Engineer: The target is the death-on-curing protein from Eubacteriales: MCQNNIVYLTSEHVFFIYNDALNNFGGEIGLYIDTSDKIESILSQQLPIFGYDKYPSVFQKAAMLLYFFVKSHCFVDGNKRVAIQSAIVFLCLNGYEDCLDDLEGYTMTIEVALSNILENERDEYINYIANWLSKRFI

The starting design is an 85-residue minibinder: RKIFRFFFNDDFNVAVFEEIGDAIIELFESGEITIEEFEEKMNHLIKLIEMAIKSDDVSEEEVKEVKELIKEVKDIIKEYLEANQ

Backbone model:
């Protein structure tokens, strides 16, 4: 067990990722009035509630971040990039190296975006993403 | 990172699938992936295209174009498998 103290992703990290994405790839600049609330809602799911952690592994937390940032449309544009970069940054903050192949990251993010997952299937799907991530990070 | 530029243009763009296909071909022709990995990645691309057809992001007019793209990808797979036995 190498993850005793988890370094959590913050809203500051997310906005840095967003601004970095726009600077490097362009796209439509824009936030919604509820962007910050949506980000905070997603980030709160990293944390256990009275000892219950819905996503106990580092990879399950990264997968949750990827999934919800893809699905929640926090920004006018750049949501897929923020999603994959948030997952990568979270894993790097927790001791993993960013060695993910760009094409694999791109195609997996598109797969998540195109998925049509029922609410009662979501935790199983996030575990699928977590397993996928765990095989590609050292 | 020219592949990631299409994340930020629209929710969906058919050209994205063509760029993925071109990237897979380049990886195989450069020797970076095996013929087995090429087939795997191309089949995954077909899966993505089929998922796009079922989504709200593809118009009825685009469905015909996207279905033709599936046929093109399958033909490419067949061609490369035959050439590499």
């Amino acid at each position: 067990m190498c993850q005793n103290n988890i370094v959590y992703l913050t809203s500051e990290h997310v906005f840095f990722i967003y601004n970095d994405a726009l600077n490097n790839f362009g796209g439509e600049i824009g936030l919604y009035i509820d962007t910050s609330d949506k980000i905070e809602s997603i980030l709160s799911q990293q944390l256990p509630i009275f000892g219950y952690d819905k996503y106990p592994s580092v990879f399950q937390k990264a997968a949750m971040l990827l999934y919800f940032f893809v699905k929640s449309h926090c920004f006018v544009d750049g949501n897929k990039r923020v999603a994959i970069q948030s997952a990568i940054v979270f894993l790097c903050l927790n001791g993993y190296e960013d060695c993910l192949d760009d094409l694999e990251g791109y195609t997996m993010t598109i797969e998540v975006a195109l998925s049509n997952i029922l609410e009662n299937e979501r935790d199983e799907y996030i575990n699928y993403i977590a397993n996928w991530l765990s095989k590609r990070f050292i | 990172r020219k592949i990631f530029r299409f994340f930020f243009n629209d929710d969906f763009n058919v050209a994205v699938f063509e760029e993925i296909g071109d990237a897979i071909i380049e990886l195989f022709e450069s020797g970076e992936i095996t013929i087995e990995e090429f087939e795997e990645k191309m089949n995954h691309l077909i899966k993505l295209i089929e998922m796009a057809i079922k989504s709200d992001d593809v118009s009825e007019e685009e469905v015909k174009e996207v279905k033709e793209l599936i046929k093109e990808v399958k033909d490419i797979i067949k061609e490369y498998l035959e050439a590499n036995q």

Where does it sit?

Analyst: Mainly against the target's helix bearing L103, Y106, T107, I110 and L114, where binder helices 1 and 2 lay down nonpolar side chains. The binder's K41, H44 and K47 meet the target's acidic E104 and E111, and its N-terminal loop reaches target F25 and R81. All structures and binding effects here are a model's estimates, not measurements.

Engineer: In what direction, if any, does H to R at position 44 move predicted binding?

Analyst: It stays about level. On helix 2, arginine replaces histidine's hydrogen bond to target E111 with a salt bridge, but binder K47 loses its own bridge to that glutamate. The two may cancel. The starting design remains the incumbent, our best so far.

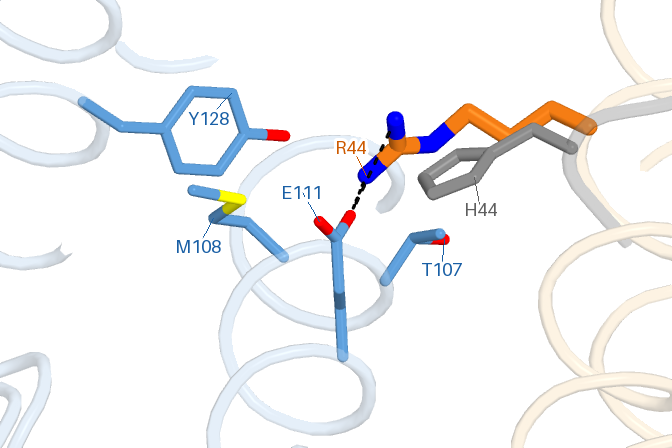
H to R at position 44 near target T107 and E111, with the old side chain gray, the new one orange and target residues blue. Throughout, dashed lines are the polar contacts of just the one model drawn; the description keeps to bonds found in a majority of the models.

Engineer: Does M to D at position 51 lose or gain affinity?

Analyst: It loses a great deal in the prediction. This helix 2 methionine lies against target E111, L114 and S115, while aspartate holds no steady contact. A short, charged side chain probably cannot cover the leucine and may be repelled by the glutamate.

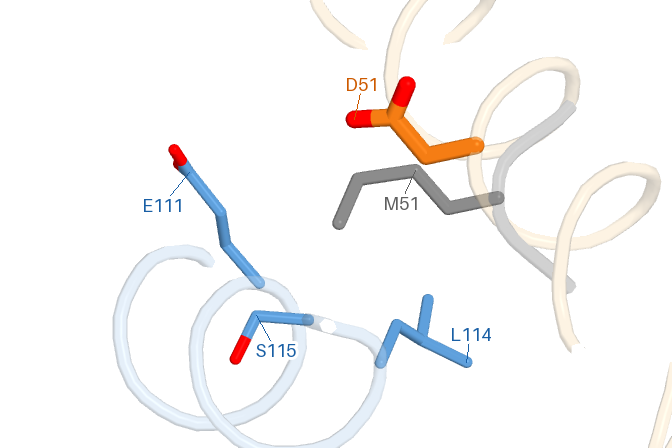
M to D at position 51, with target E111, L114 and S115.

Engineer: Claim: with I to A at position 3 and F to L at position 12, the design binds about as well as the incumbent. True or false?

Analyst: False; it is predicted to bind better. Neither loop residue had a steady target contact. Now A3 grazes target D102, L12 nestles against target I110 and L114, and binder R1 hydrogen-bonds to the target's L100 backbone. The added nonpolar packing is a plausible cause, though neither change is tested alone. This becomes the incumbent.

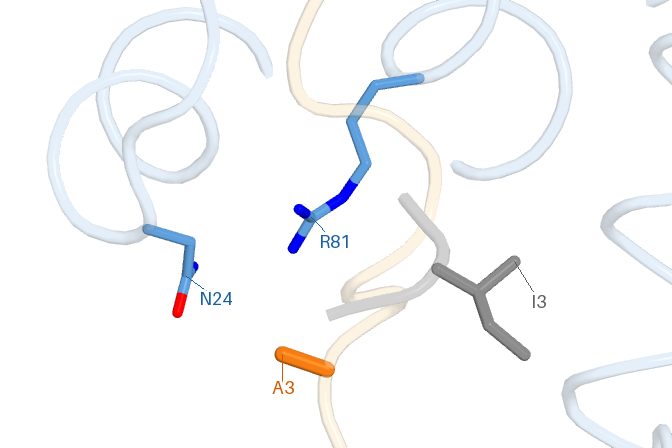
I to A at position 3, with the old binder laid onto the new pose, near target N24 and R81.

Engineer: Does L to D at position 48 tend to improve or spoil binding?

Analyst: It spoils modelled binding severely, leaving no trustworthy pose. The leucine on helix 2 rests among target T107, I110, E111 and L114. Aspartate would bury a charge on that largely nonpolar surface, beside another acid.

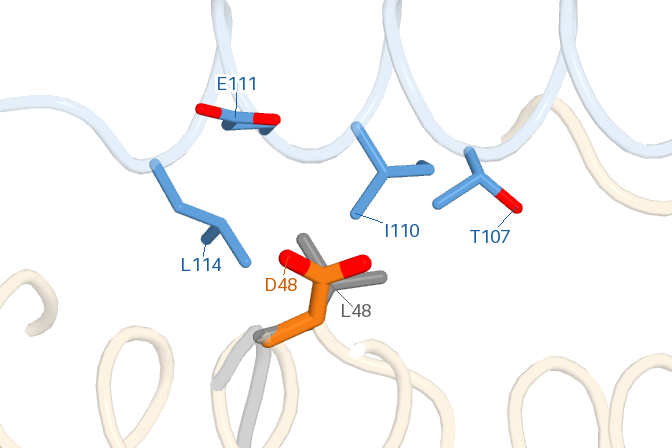
L to D at position 48, with target T107, I110, E111 and L114.

Engineer: Which way does binding move with F to D at position 6 and L to F at position 48?

Analyst: Sharply downward in the prediction, with no reliable placement. Loop residue F6 had covered target L103 and Y106, a poor setting for aspartate. Phenylalanine keeps position 48 nonpolar but may be too bulky. Either change could be responsible.

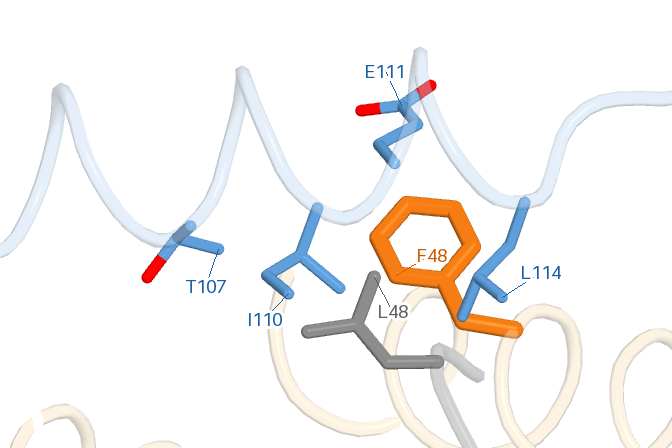
L to F at position 48, with target T107, I110, E111 and L114.

Engineer: Is affinity lost or gained with F to L at position 8 and M to I at position 51?

Analyst: Much is predicted to be lost, and the pose becomes uncertain. Loop residue F8 only brushed target F25, whereas M51 lay across three target residues. Branched isoleucine may fit less well than flexible methionine, but the pair leaves that unproven.

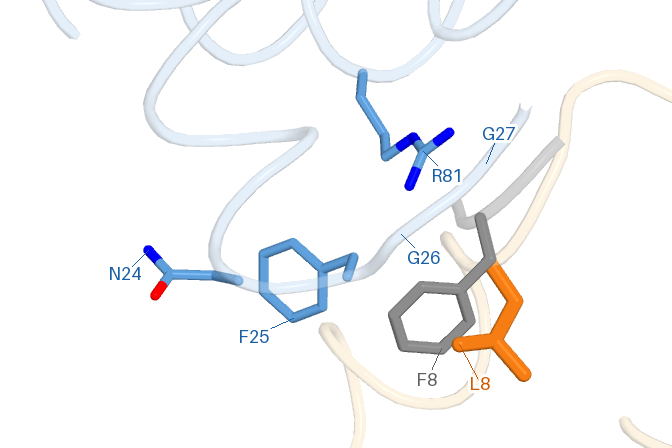
F to L at position 8, with target F25, G26 and R81.

Engineer: Claim: F to E at position 4 with F to K at position 8 leaves binding about equal. True or false?

Analyst: False; the design is expected to bind worse. In the incumbent, loop residue F4 sits against target R81, I84, I88, D102 and G105. Neither charged replacement keeps a steady contact, and binder L48 comes away from target L114. Losing the rings' packing probably outweighs the new contacts of binder I20 and A52.

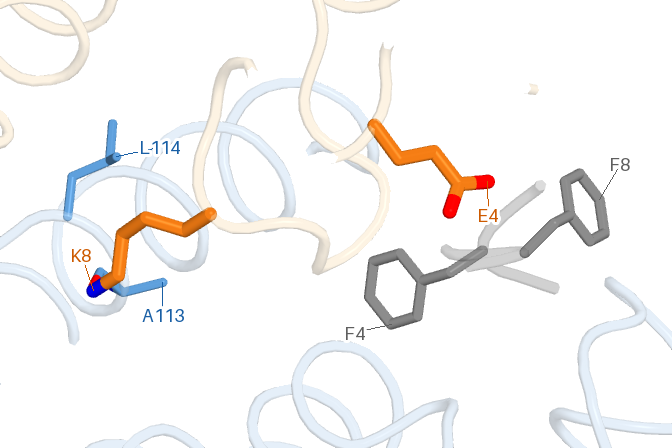
F to E at position 4 and F to K at position 8, with the old binder laid onto the new pose and target A113 and L114 drawn.

Engineer: Do F to H at position 4 and L to N at position 48 improve or spoil binding?

Analyst: They spoil it badly in the model, which finds no dependable pose. Histidine keeps a ring and asparagine roughly keeps leucine's size, but both bring polar groups where nonpolar ones packed. That may be the cost, though their shares are unknown.

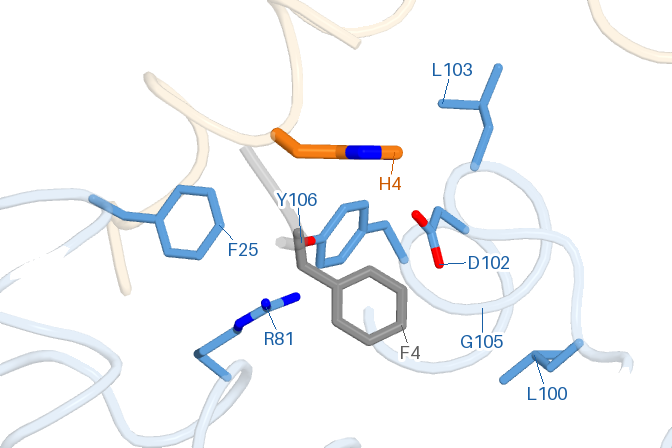
F to H at position 4, with target F25, R81, D102 and Y106.

Engineer: Where do F to L at position 7 and L to T at position 48 take binding?

Analyst: Far downward, as computed, again without a credible pose. Loop residue F7 only skimmed target R81 and Y106. Threonine is shorter and more polar than leucine and might leave a gap over target I110 and L114, but its effect is not isolated.

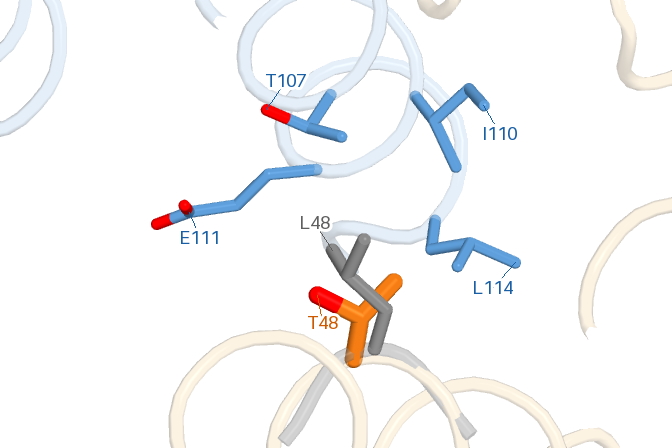
L to T at position 48, with the variant laid onto the earlier pose, near target T107, I110 and L114.

Engineer: Does the design with F to I at position 6 and L to R at position 48 lose or gain affinity?

Analyst: It loses heavily in the prediction and cannot be placed with confidence. Isoleucine removes the ring lying on target L103 and Y106. Arginine could in principle pair with target E111, but brings bulk and charge to the nonpolar patch. Taken together, the variants suggest position 48 needs both leucine's shape and its hydrophobicity, though only aspartate is tested alone.

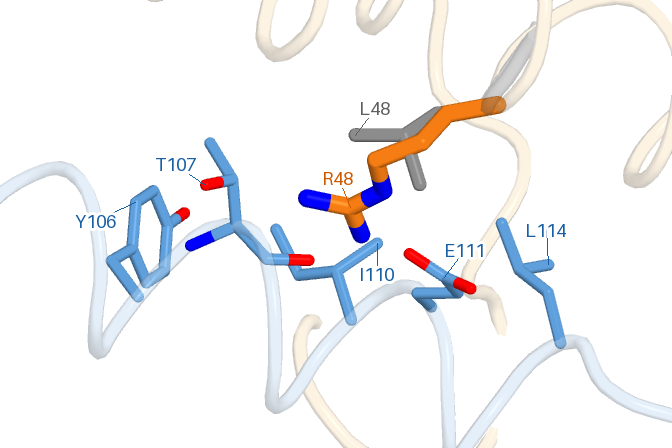
L to R at position 48, with the variant laid onto the earlier pose, near target I110, E111 and L114.

Engineer: Claim: R to W at position 5 binds about as well as the incumbent. True or false?

Analyst: True, according to the prediction. The loop arginine hardly met target D102. Tryptophan lies on target D102 and L103, and its backbone hydrogen-bonds to target R81. But binder F6 leaves target L103 and Y106, and binder R1 loses its hydrogen bond, so the loop seems to trade contacts. The incumbent stays.

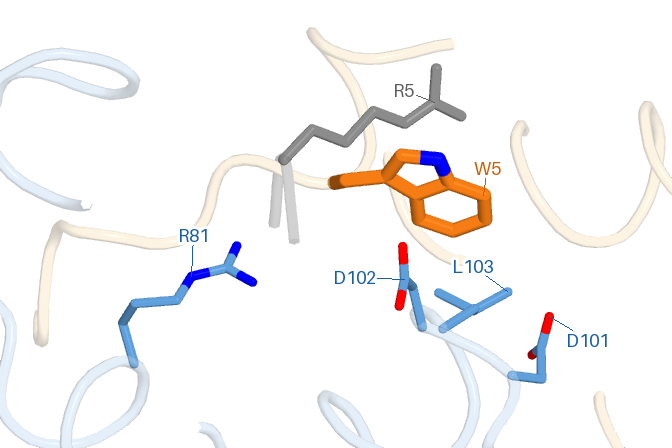
R to W at position 5, with target R81, D102 and L103.

Engineer: Does S to N at position 55 tend to improve or spoil binding?

Analyst: It improves predicted binding. Serine on helix 2 had no steady partner. The longer asparagine hydrogen-bonds to the target's L114 backbone and to its N116, and binder A52 and D57 settle against target L114. These gains apparently outweigh losing binder R1's hydrogen bond and M51's contact with target E111. This is the new incumbent.

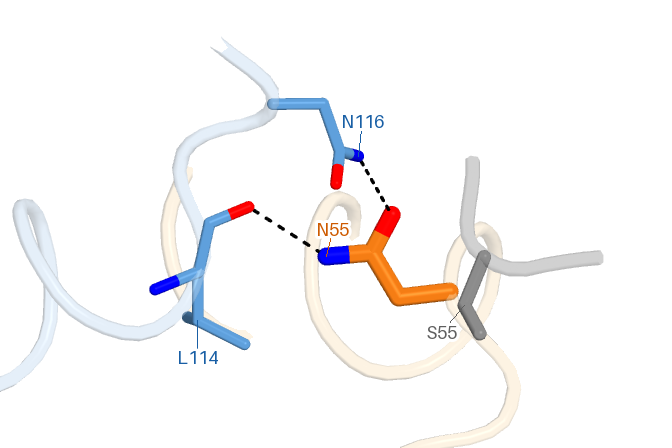
S to N at position 55, with target L114 and N116.

Engineer: On this incumbent, in what direction does H to R at position 44 move binding?

Analyst: Downward, the model says. Histidine here touches target T107 and hydrogen-bonds to target E111, while arginine holds neither. The pose shifts, and binder D10 loses contacts with target N79 and K80. A change that was neutral earlier can evidently depend on its surroundings.

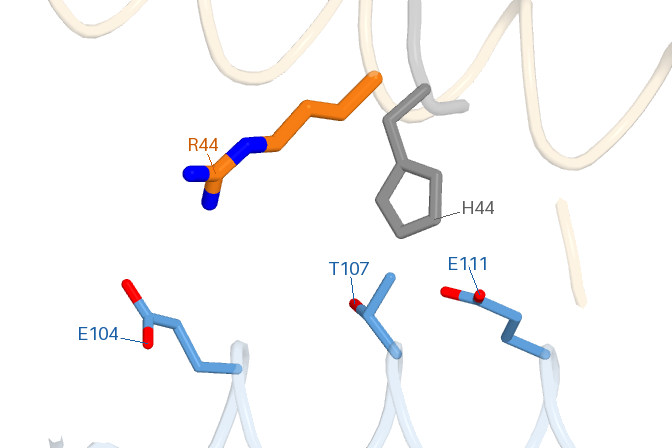
H to R at position 44, with target E104, T107 and E111.

Engineer: Is affinity lost or gained with F to L at position 6 plus H to R at position 44?

Analyst: It is predicted to be lost. Position 6 merely swaps light contacts, from target F25 and R81 to Y106. Arginine does bridge to target E111, but binder K41 loses its bridge to target E104, and binder L48 leaves target I110. Even with a salt bridge, arginine shows no advantage.

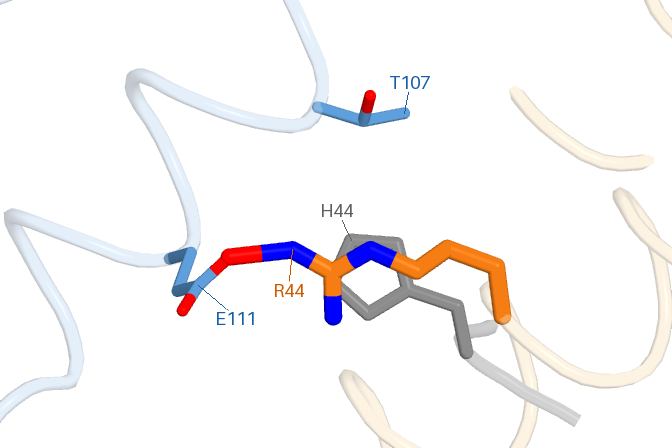
H to R at position 44, with target T107 and E111.

Engineer: Claim: D to E at position 57 leaves binding about equal. True or false?

Analyst: True, as modelled. Both acids rest against target L114 from the binder's loop, and the extra carbon finds no new partner. The incumbent keeps its aspartate.

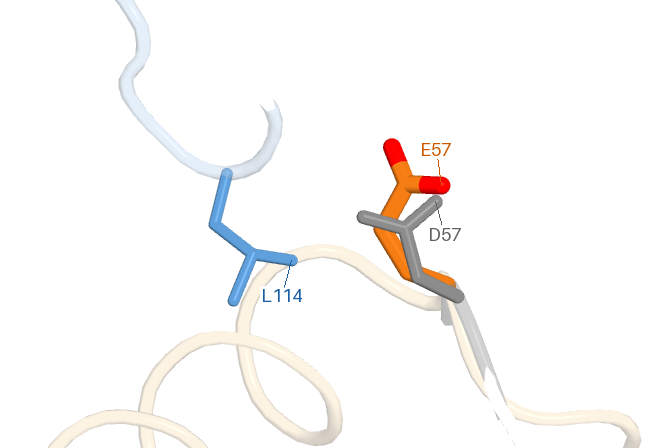
D to E at position 57, with target L114.

Engineer: Do N to D at position 9 and V to A at position 16 improve or spoil binding?

Analyst: They spoil predicted binding greatly. Loop residue N9 grazed target D77, so aspartate brings like charges together. On helix 1, alanine gives up valine's light touch on target Y106 and I110. The salt bridge from binder K41 to target E104 also goes. Repulsion and lost packing may both contribute.

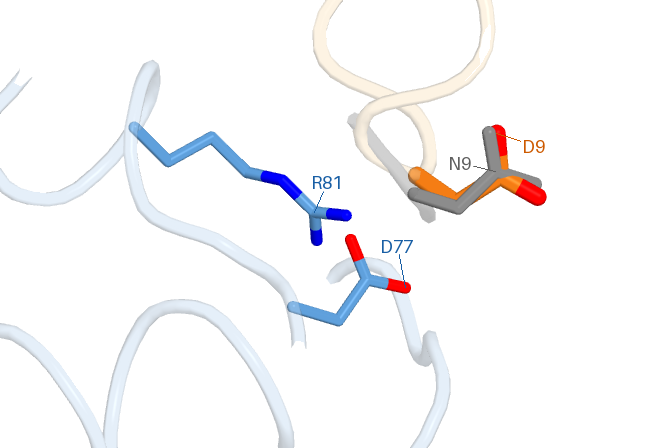
N to D at position 9, with target D77 and R81.

Engineer: Which design is best overall?

Analyst: The one carrying I to A at position 3, F to L at position 12 and S to N at position 55. It has a confidently modelled interface and is predicted to bind far better than the start: RKAFRFFFNDDLNVAVFEEIGDAIIELFESGEITIEEFEEKMNHLIKLIEMAIKNDDVSEEEVKEVKELIKEVKDIIKEYLEANQ

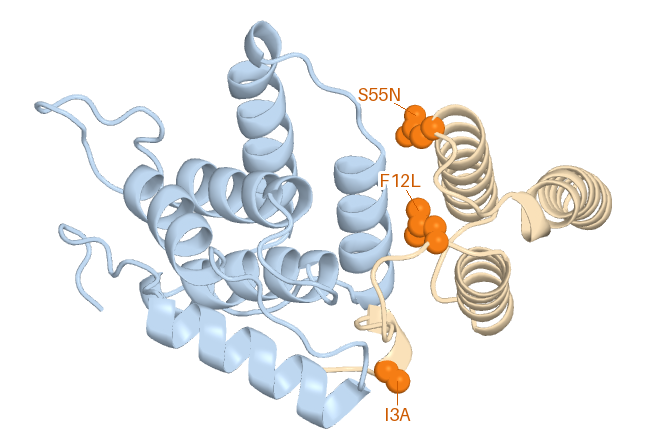
The whole final complex, with the target pale blue, the binder pale orange and side chains that differ from the start as orange spheres.

Engineer: What does this target want from a binder?

Analyst: The predictions favor nonpolar cover along its helix from L103 to L114, supplied by binder L48 and M51 with L12, I20, A23 and A52. Around that, they favor N55 hydrogen-bonding at the helix's end, H44 facing target E111, and K41 paired with target E104. Keep the loop phenylalanines, although their contacts vary and their changes all come in pairs. Binder D10 hydrogen-bonds along target D77 to K80 despite the nearby like charge. Positions 5 and 57 allow some latitude. The predictions argue against aspartate at 48 or 51 and arginine at 44, and, less certainly, against any other replacement of L48 or an added acid at position 9.